The target is a DUF4387 domain-containing protein from Pseudomonadota.

Target sequence (residues cited without a prefix): MTKLADITHKIRSKNAGPFWITIDIFCADEAEFERALIAADSGRVAHALGISISDLKRYNLPDIRVVKFSFPRPTIQGTRFDRDMHGASFANLIAELEVTP

Starting antibody Fv (heavy chain H: and light chain L:, each numbered sequentially): VH: QVQLVQSGAEVKKPGSSVKVSCKASGGTFDHLIISWVRQAPGQGLEYLGYIFPELDIERYNQKFKGRVTITADKSTSTAYMELSSLRSEDTAVYYCARNGEDGDDNTFFAYWGQGTMVTVSS VL: DVVMTQSPLSLPVTLGQPASISCRSSQSFRGSYLLRFFYWFQQRPGQSPRRLIYKVSNRDSGVPDRFSGSGSGTDFTLKISRVEAEDVGVYYCMQAFFGSPTFGQGTKLEIK

Predicted complex (target, then binder):
Amino acid sequence: MTKLADITHKIRSKNAGPFWITIDIFCADEAEFERALIAADSGRVAHALGISISDLKRYNLPDIRVVKFSFPRPTIQGTRFDRDMHGASFANLIAELEVTP
Amino acid sequence: QVQLVQSGAEVKKPGSSVKVSCKASGGTFDHLIISWVRQAPGQGLEYLGYIFPELDIERYNQKFKGRVTITADKSTSTAYMELSSLRSEDTAVYYCARNGEDGDDNTFFAYWGQGTMVTVSS
Amino acid sequence: DVVMTQSPLSLPVTLGQPASISCRSSQSFRGSYLLRFFYWFQQRPGQSPRRLIYKVSNRDSGVPDRFSGSGSGTDFTLKISRVEAEDVGVYYCMQAFFGSPTFGQGTKLEIK
Repeated sequence: MTKLADITHKIRSKNAGPFWITIDIFCADEAEFERALIAADSGRVAHALGISISDLKRYNLPDIRVVKFSFPRPTIQGTRFDRDMHGASFANLIAELEVTP
Repeated sequence: QVQLVQSGAEVKKPGSSVKVSCKASGGTFDHLIISWVRQAPGQGLEYLGYIFPELDIERYNQKFKGRVTITADKSTSTAYMELSSLRSEDTAVYYCARNGEDGDDNTFFAYWGQGTMVTVSS
Repeated sequence: DVVMTQSPLSLPVTLGQPASISCRSSQSFRGSYLLRFFYWFQQRPGQSPRRLIYKVSNRDSGVPDRFSGSGSGTDFTLKISRVEAEDVGVYYCMQAFFGSPTFGQGTKLEIK
């Protein structure tokens, strides 16, 4: 099964200040970008992140071939993360999204 | 409440430069894509470029060949567009615009400033 | 750059009647996923442009339901089911996928 990470150049997540997480999907060319637009469906991304789609901001930047998502940091569990305490783990959640033919 | 407030009208001589400001309120400035569009009198809309502070990038319409410089000051939530080597055909209203607030595919030109008239005459 | 060609450029309409504005792209929006980069804007006299429709057919907040958009490929249409006095202005289509964003020439809607 092909995954979002297999058809894109790089997927990176990070904290954007204390209240936001961002995920950037970098594509090497226009063909990868077009496939990412389809594969990284906002509803599927929100579901994979466990958030409401209304909390998910999306930016499509064709000129630099980036699809970007931003969402509020989960505040309820912000002080007691037992896994990755930085934002890197969110990229892994969407990297595993399956790309269907 | 979302608002983009631009600097006042300018009258310039050919060969000089102009710098127009765009102060943003409402939302987080780093998440804004601030774009610039101009409109010559009686004419249509022409894209100039954008700045996206979160990615630390600026991109430009190649038509302007480095005459346009777009910057931002995060401490004042203000974007700037500077146009150099002014010519009479640069006479136009200059608008800033930003991305939408929520969810699905709201990247382009959702909210607009009031416009700044720049007149280039000798 | 992609050229967006509007028709008509001038559109006099009787109050209460329908209006239709066409926009043709010099490049095809192949597949529905590219339609997210097609927009309509309205500019009333003396005002800044206002985004009217995004993703071909989605009305922005506060846009009356008498406005509708449709199209695919190279051909797009904005319709106003019953023109009202406040609809006077210039309408622009725009694409934001192929290179730099480009606008159509504008269609000036007037009440006759």

Every structure and binding outcome described here is computed rather than measured.

## Step 1: H:F52R + L:F97Y

Carrying H:F52R + L:F97Y, the binder is predicted to bind far worse than the starting design, which remains the running best. Originally H:Phe52 lies against Leu61 and Lys68, and L:Phe97 against Glu30, Phe33, Glu34 and Pro62. The variant has no reliable pose. Added polarity may disturb these partly nonpolar patches, but neither mutation can be singled out.

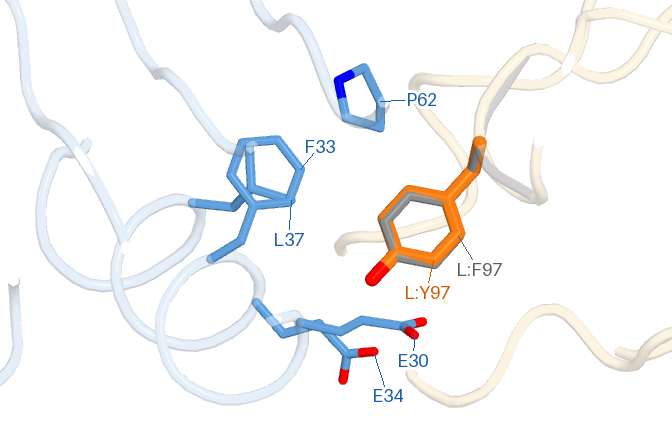
L:F97Y laid onto the earlier pose, with the old side chain gray, the new one orange, and target residues Glu30, Phe33, Glu34 and Pro62 blue. These views use one predicted model apiece and draw its polar contacts as dashes; a bond that most other predictions lack is treated as absent in the text.

## Step 2: H:Y50W + L:R30D

H:Y50W + L:R30D is a probable wash in the prediction and is not kept. H:Trp50 preserves the tyrosine's hydrogen bond to Asp63, while L:Asp30 forfeits the salt bridge to Glu34. New contacts elsewhere, including a backbone hydrogen bond between H:Asn106 and Arg58, may compensate.

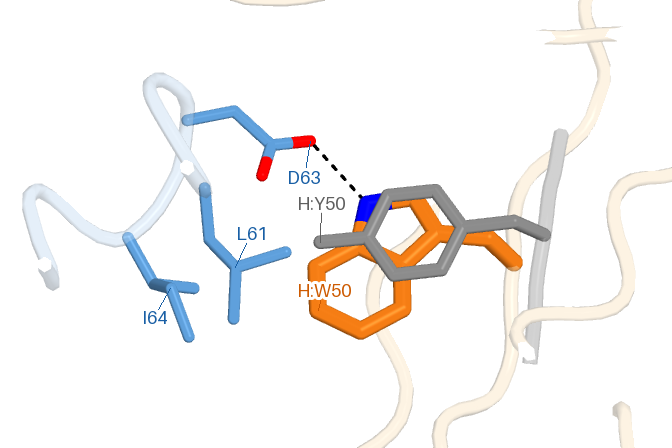
H:Y50W beside Leu61, Asp63 and Ile64.

## Step 3: H:E101Y + L:F37T

With H:E101Y + L:F37T, the predicted hold on the target loosens, and the pair is dropped. H:Tyr101 trades a backbone hydrogen bond to Lys57 for packing against Lys57 and Tyr59 and a hydrogen bond to the latter. L:Phe37 covers Phe33, Leu37, Asn60 and Pro62, whereas threonine makes no lasting contact, and the pose shifts. Losing that nonpolar cover is a plausible cause.

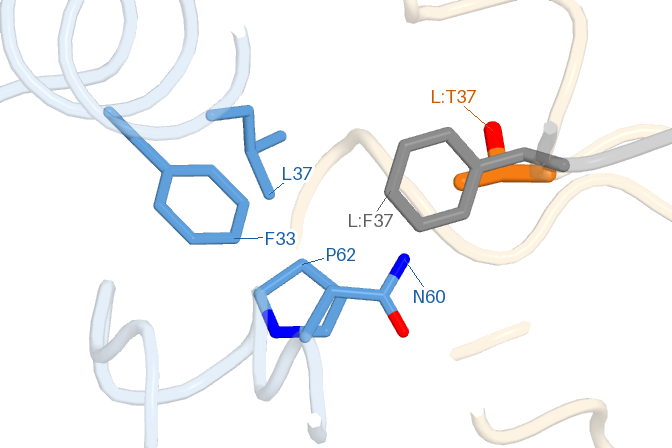
L:F37T beside Phe33, Leu37, Asn60 and Pro62.

## Step 4: H:I33V

In the model, H:I33V seems to hurt binding severely, so isoleucine stays. H:Ile33 rests against Tyr59, and with valine the complex cannot be placed with confidence. The extra methylene may support the packing of neighboring loops, but the contacts alone do not explain so large an effect.

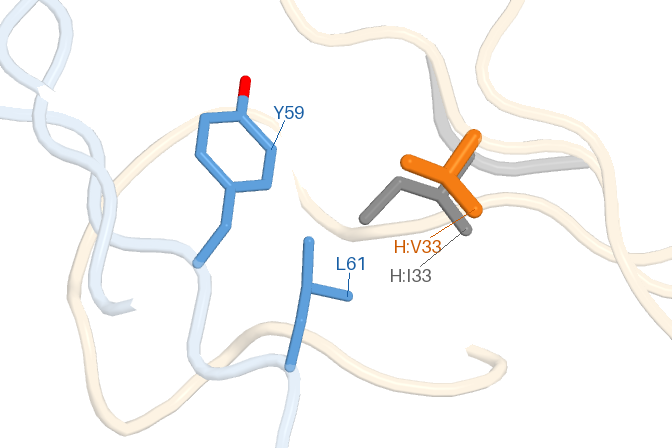
H:I33V laid onto the earlier pose, near Tyr59 and Leu61.

## Step 5: H:I33A + L:R30Q

Modelling H:I33A + L:R30Q suggests much poorer binding, and the running best stands. Alanine shortens the side chain that meets Tyr59, and glutamine removes the charge that pairs with Glu34. No dependable pose emerges. Given step 4, the truncation at H:Ile33 could be sufficient by itself.

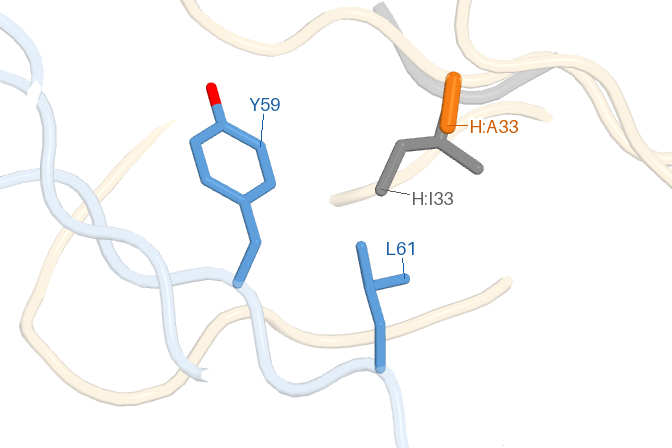
H:I33A laid onto the earlier pose, near Tyr59 and Leu61.

## Step 6: H:F52L + H:N99I

Introduced into this binder, H:F52L + H:N99I is predicted to be neutral and is not adopted. H:Leu52 loses the ring's contacts with Leu61 and Lys68, while H:Ile99 meets Tyr59 as the asparagine does. The ring of H:Phe52 thus appears dispensable, at least alongside H:Ile99.

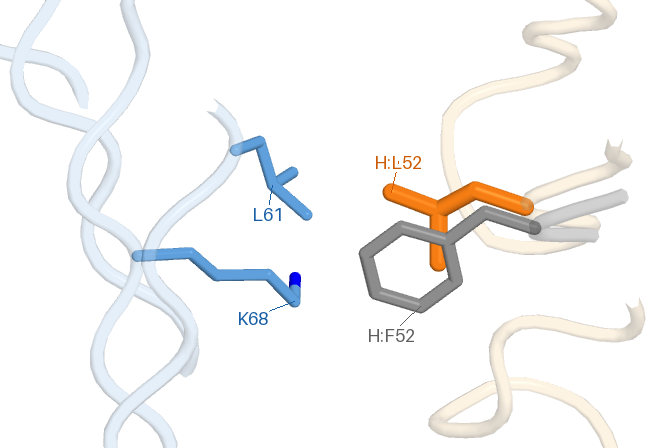
H:F52L beside Leu61 and Lys68.

## Step 7: L:F37Y

Carrying L:F37Y, the binder is expected to bind less well than the running best, which keeps phenylalanine. The tyrosine hydrogen-bonds to Asn60 but gives up Phe33, Leu37 and Pro62, and some heavy-chain packing rearranges. A polar bond seems a poor exchange for coverage of this hydrophobic patch.

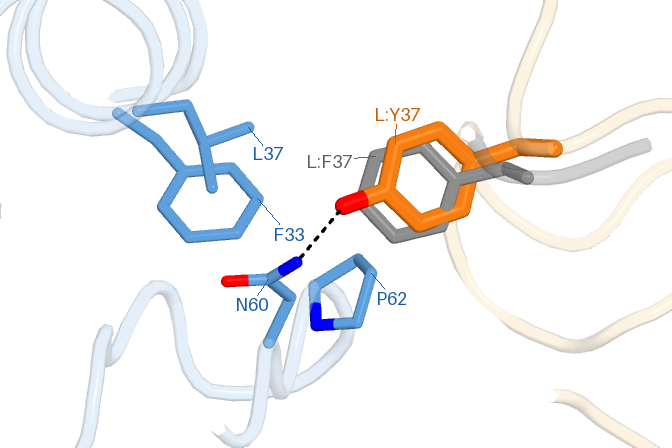
L:F37Y beside Phe33, Leu37, Asn60 and Pro62.

## Step 8: H:L55Y + H:I57S

H:L55Y + H:I57S is computed to be a probable impairment and is set aside. H:Leu55 only grazes Asp24, Leu61, Ile64 and Lys68, whereas tyrosine lies against Asp24 and hydrogen-bonds to it. H:Ser57 loses a glancing contact with Ile64, and the salt bridge from H:Arg59 to Asp63 breaks. These losses may outweigh the new bond.

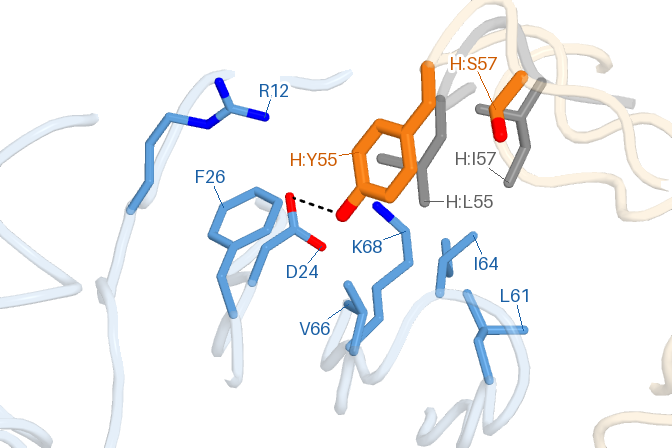
H:L55Y + H:I57S among Arg12, Asp24, Leu61, Ile64 and Lys68.

## Step 9: L:L34Y + L:F37R

With L:L34Y + L:F37R, the modelled hold loosens sharply, and neither mutation is kept. L:Leu34 only brushes Leu37, but L:Phe37 sits on the hydrophobic patch around Pro62, where a charged arginine would be costly to bury. This remains an inference, since the variant's pose is uncertain.

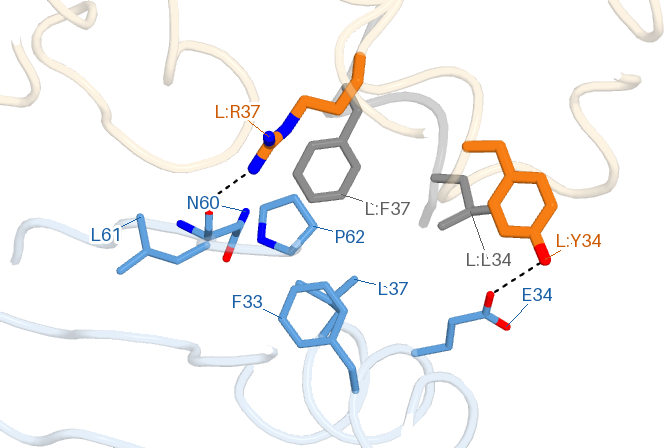
L:L34Y + L:F37R near Phe33, Leu37, Asn60 and Pro62.

## Step 10: L:Y33S

L:Y33S seems to help predicted binding, and the variant becomes the running best. The tyrosine hydrogen-bonds to Glu34 and leans on Glu34 and Ile38, while serine settles against Leu37 and Ile38. A smaller residue may let the loop fit this helix more closely, offsetting the lost bond.

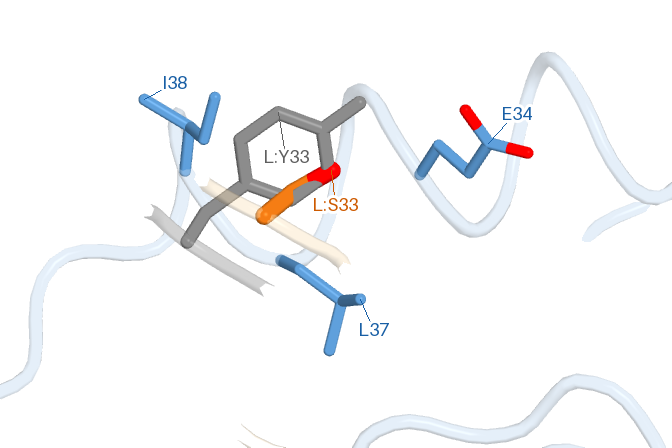
L:Y33S beside Glu34, Leu37 and Ile38.

## Step 11: L:A96G

Modelling L:A96G suggests unchanged binding, so alanine stays. Either residue only skims Pro62, and the methyl group appears to contribute little.

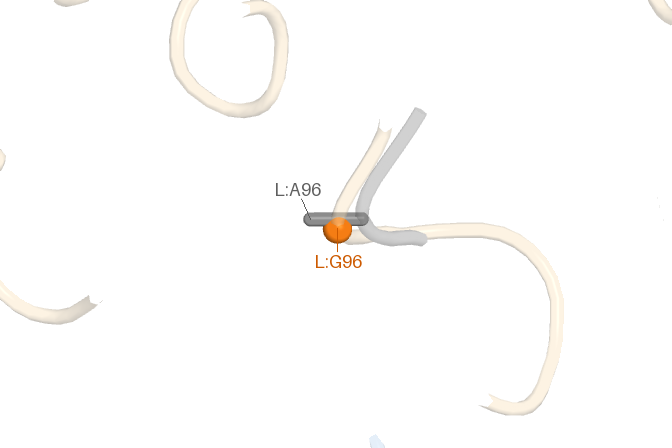
L:A96G, with no target residue close enough to be drawn.

## Step 12: H:H31F + H:N106A

Introduced together, H:H31F + H:N106A is a predicted improvement, and both mutations join the running best. H:His31 touches Trp20 and makes a backbone hydrogen bond to Tyr59. Phenylalanine spreads across Ala16, Trp20, Tyr59 and Ser70, although H:Ile33 loses contact with Tyr59. Neither H:Asn106 nor H:Ala106 steadily engages the target, so the larger, less polar ring on these aromatic-rich strands is the likelier contributor, though it is not tested alone.

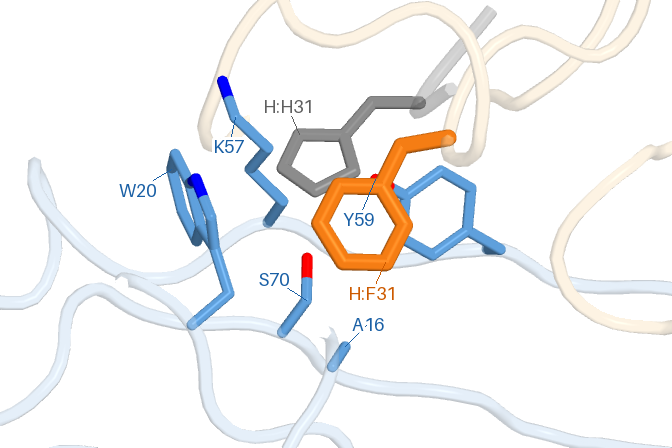
H:H31F beside Ala16, Trp20, Tyr59 and Ser70.

## Step 13: H:T28I + L:R36P

H:T28I + L:R36P comes out of the prediction as a probable wash and is not retained. H:Ile28 replaces a hydrogen bond to Trp20 with packing. L:Pro36 removes a positive charge near Arg58 but surrenders contact with Leu37, while H:Asp105 loses its bonds to Arg58 and Asn60. Gains and losses plausibly cancel.

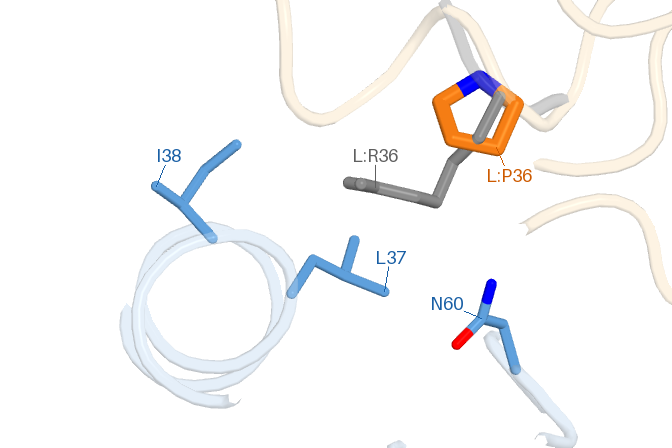
L:R36P near Leu37, Ile38 and Asn60.

## Step 14: H:D104V + L:S33Y

With H:D104V + L:S33Y, the predicted hold tightens, and both mutations are carried forward. H:Asp104 has no stable contact, whereas valine nestles against Ile53, Leu56, Lys57 and Arg58. The backbones of H:Val104 and H:Ala106 now hydrogen-bond to that of Arg58, much as neighboring strands pair. The restored L:Tyr33 regains its hydrogen bond to Glu34 and keeps the serine's contacts along the helix.

Because serine is favored in step 10, valine is the more plausible source of the gain, but the two effects are not separated.

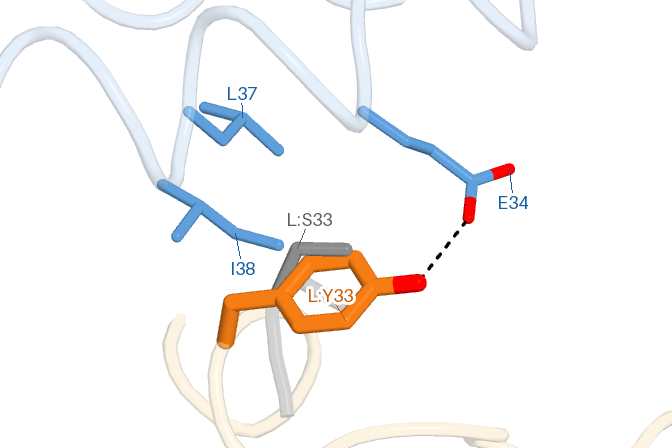
L:S33Y beside Glu34, Leu37 and Ile38.

## Step 15: H:F31L + H:A106W

H:F31L + H:A106W seems to hurt computed binding greatly and is discarded. H:Leu31 retains Trp20 but loses the ring's reach to Thr22, Tyr59 and Ser70. H:Trp106 still meets Tyr59 and bonds to the backbone of Asn60, but loses the alanine's backbone pairing with Arg58. H:Tyr50 also parts from Asp63. Reduced coverage, added bulk or both may unseat the heavy chain.

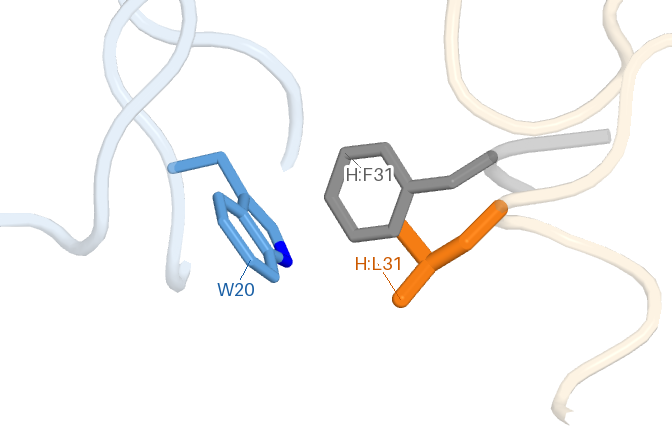
H:F31L beside Trp20, with the old binder laid onto the new pose.

## Step 16: H:A106S + L:R30S

Modelling H:A106S + L:R30S suggests poorer binding, and the running best is unchanged. Neither serine holds on to the target. H:Ala106's backbone bond to Arg58 and contact with Tyr59 disappear, as do L:Arg30's salt bridges to Glu30 and Glu34. Either loss could matter, although the pair in step 2 tolerates removal of this arginine.

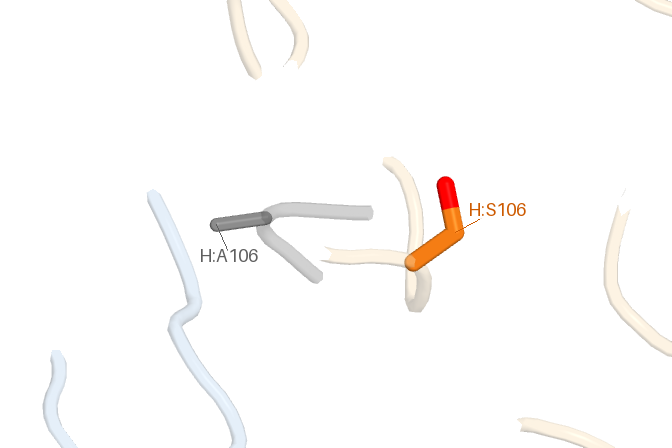
H:A106S, with the old binder laid onto the new pose and no target residue close enough to be drawn.

## Step 17: H:V104F + L:R36E

Introduced into the running best, H:V104F + L:R36E is predicted to be neutral and is not taken up. H:Phe104 preserves the backbone bond to Arg58 and contact with Ile53, but exchanges packing along Leu56 to Arg58 for Ser42. L:Glu36 turns a like-charge approach to Arg58 into a salt bridge and hydrogen-bonds to Asn60. Better charge pairing may merely balance the lost packing.

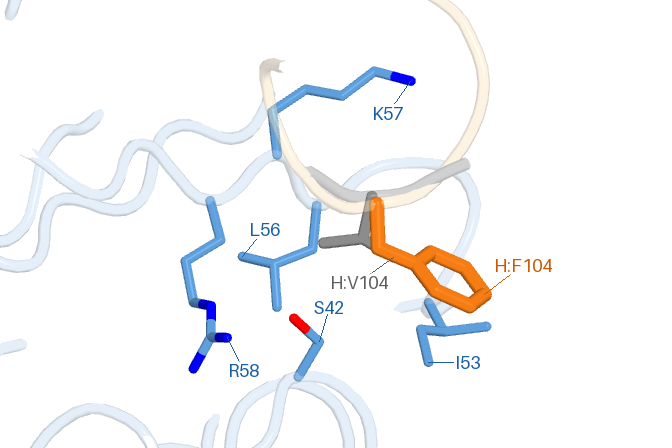
H:V104F among Ser42, Ile53, Leu56, Lys57 and Arg58.

## Step 18: H:L55E + H:V104D

Carrying H:L55E + H:V104D, the binder is predicted to be strongly impaired, and the pair is rejected. H:Glu55 replaces the leucine's faint contacts with salt bridges to Lys14 and Lys68, but approaches the like-charged Asp24. H:Asp104 hydrogen-bonds to Ser42 while giving up the valine's packing and backbone pairing, and H:Phe31 loses Thr22 and Tyr59. Together with step 14, this suggests that the surface around Ile53 prefers a nonpolar partner.

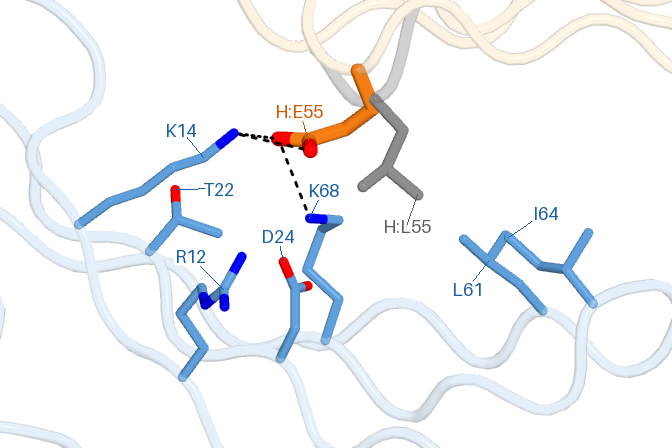
H:L55E among Lys14, Asp24, Leu61 and Lys68.

## The final design

The overall best is the design from step 14, predicted to bind far better than the start, with a confidently modelled interface. It carries H:H31F + H:D104V + H:N106A, with L:Tyr33 back in place.

Final sequences: VH: QVQLVQSGAEVKKPGSSVKVSCKASGGTFDFLIISWVRQAPGQGLEYLGYIFPELDIERYNQKFKGRVTITADKSTSTAYMELSSLRSEDTAVYYCARNGEDGVDATFFAYWGQGTMVTVSS VL: DVVMTQSPLSLPVTLGQPASISCRSSQSFRGSYLLRFFYWFQQRPGQSPRRLIYKVSNRDSGVPDRFSGSGSGTDFTLKISRVEAEDVGVYYCMQAFFGSPTFGQGTKLEIK

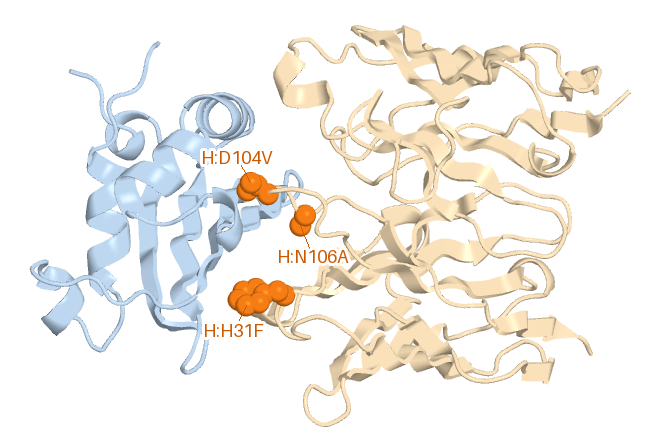
The final complex, with the target pale blue, the binder pale orange and the side chains that differ from the start as orange spheres.

## What the target wants

The predictions favor nonpolar packing along the target's strands, joined to backbone pairing at Arg58. H:Phe31 supplies a broad ring over Trp20 and Tyr59, H:Val104 a hydrophobic side chain beside Ile53, and H:Ala106 a small one against Tyr59. The evidence for each comes from paired mutations. Single mutations support keeping the full isoleucine at H:Ile33 and an unsubstituted ring at L:Phe37, over Leu37 and Pro62.

Around this core, the favored design retains the aromatic L:Phe97 against Phe33 and Pro62, along with complementary polar groups. H:Tyr50 and H:Arg59 meet Asp63, H:Glu54 meets Lys14 and Lys68, and L:Arg30 meets Glu30 and Glu34.

The predictions argue against shortening H:Ile33 or making L:Phe37 polar and, less directly, against an acid in place of H:Val104 or a bulky or polar replacement for H:Ala106. They give little reason to accept a new hydrogen bond or salt bridge at the cost of established hydrophobic packing.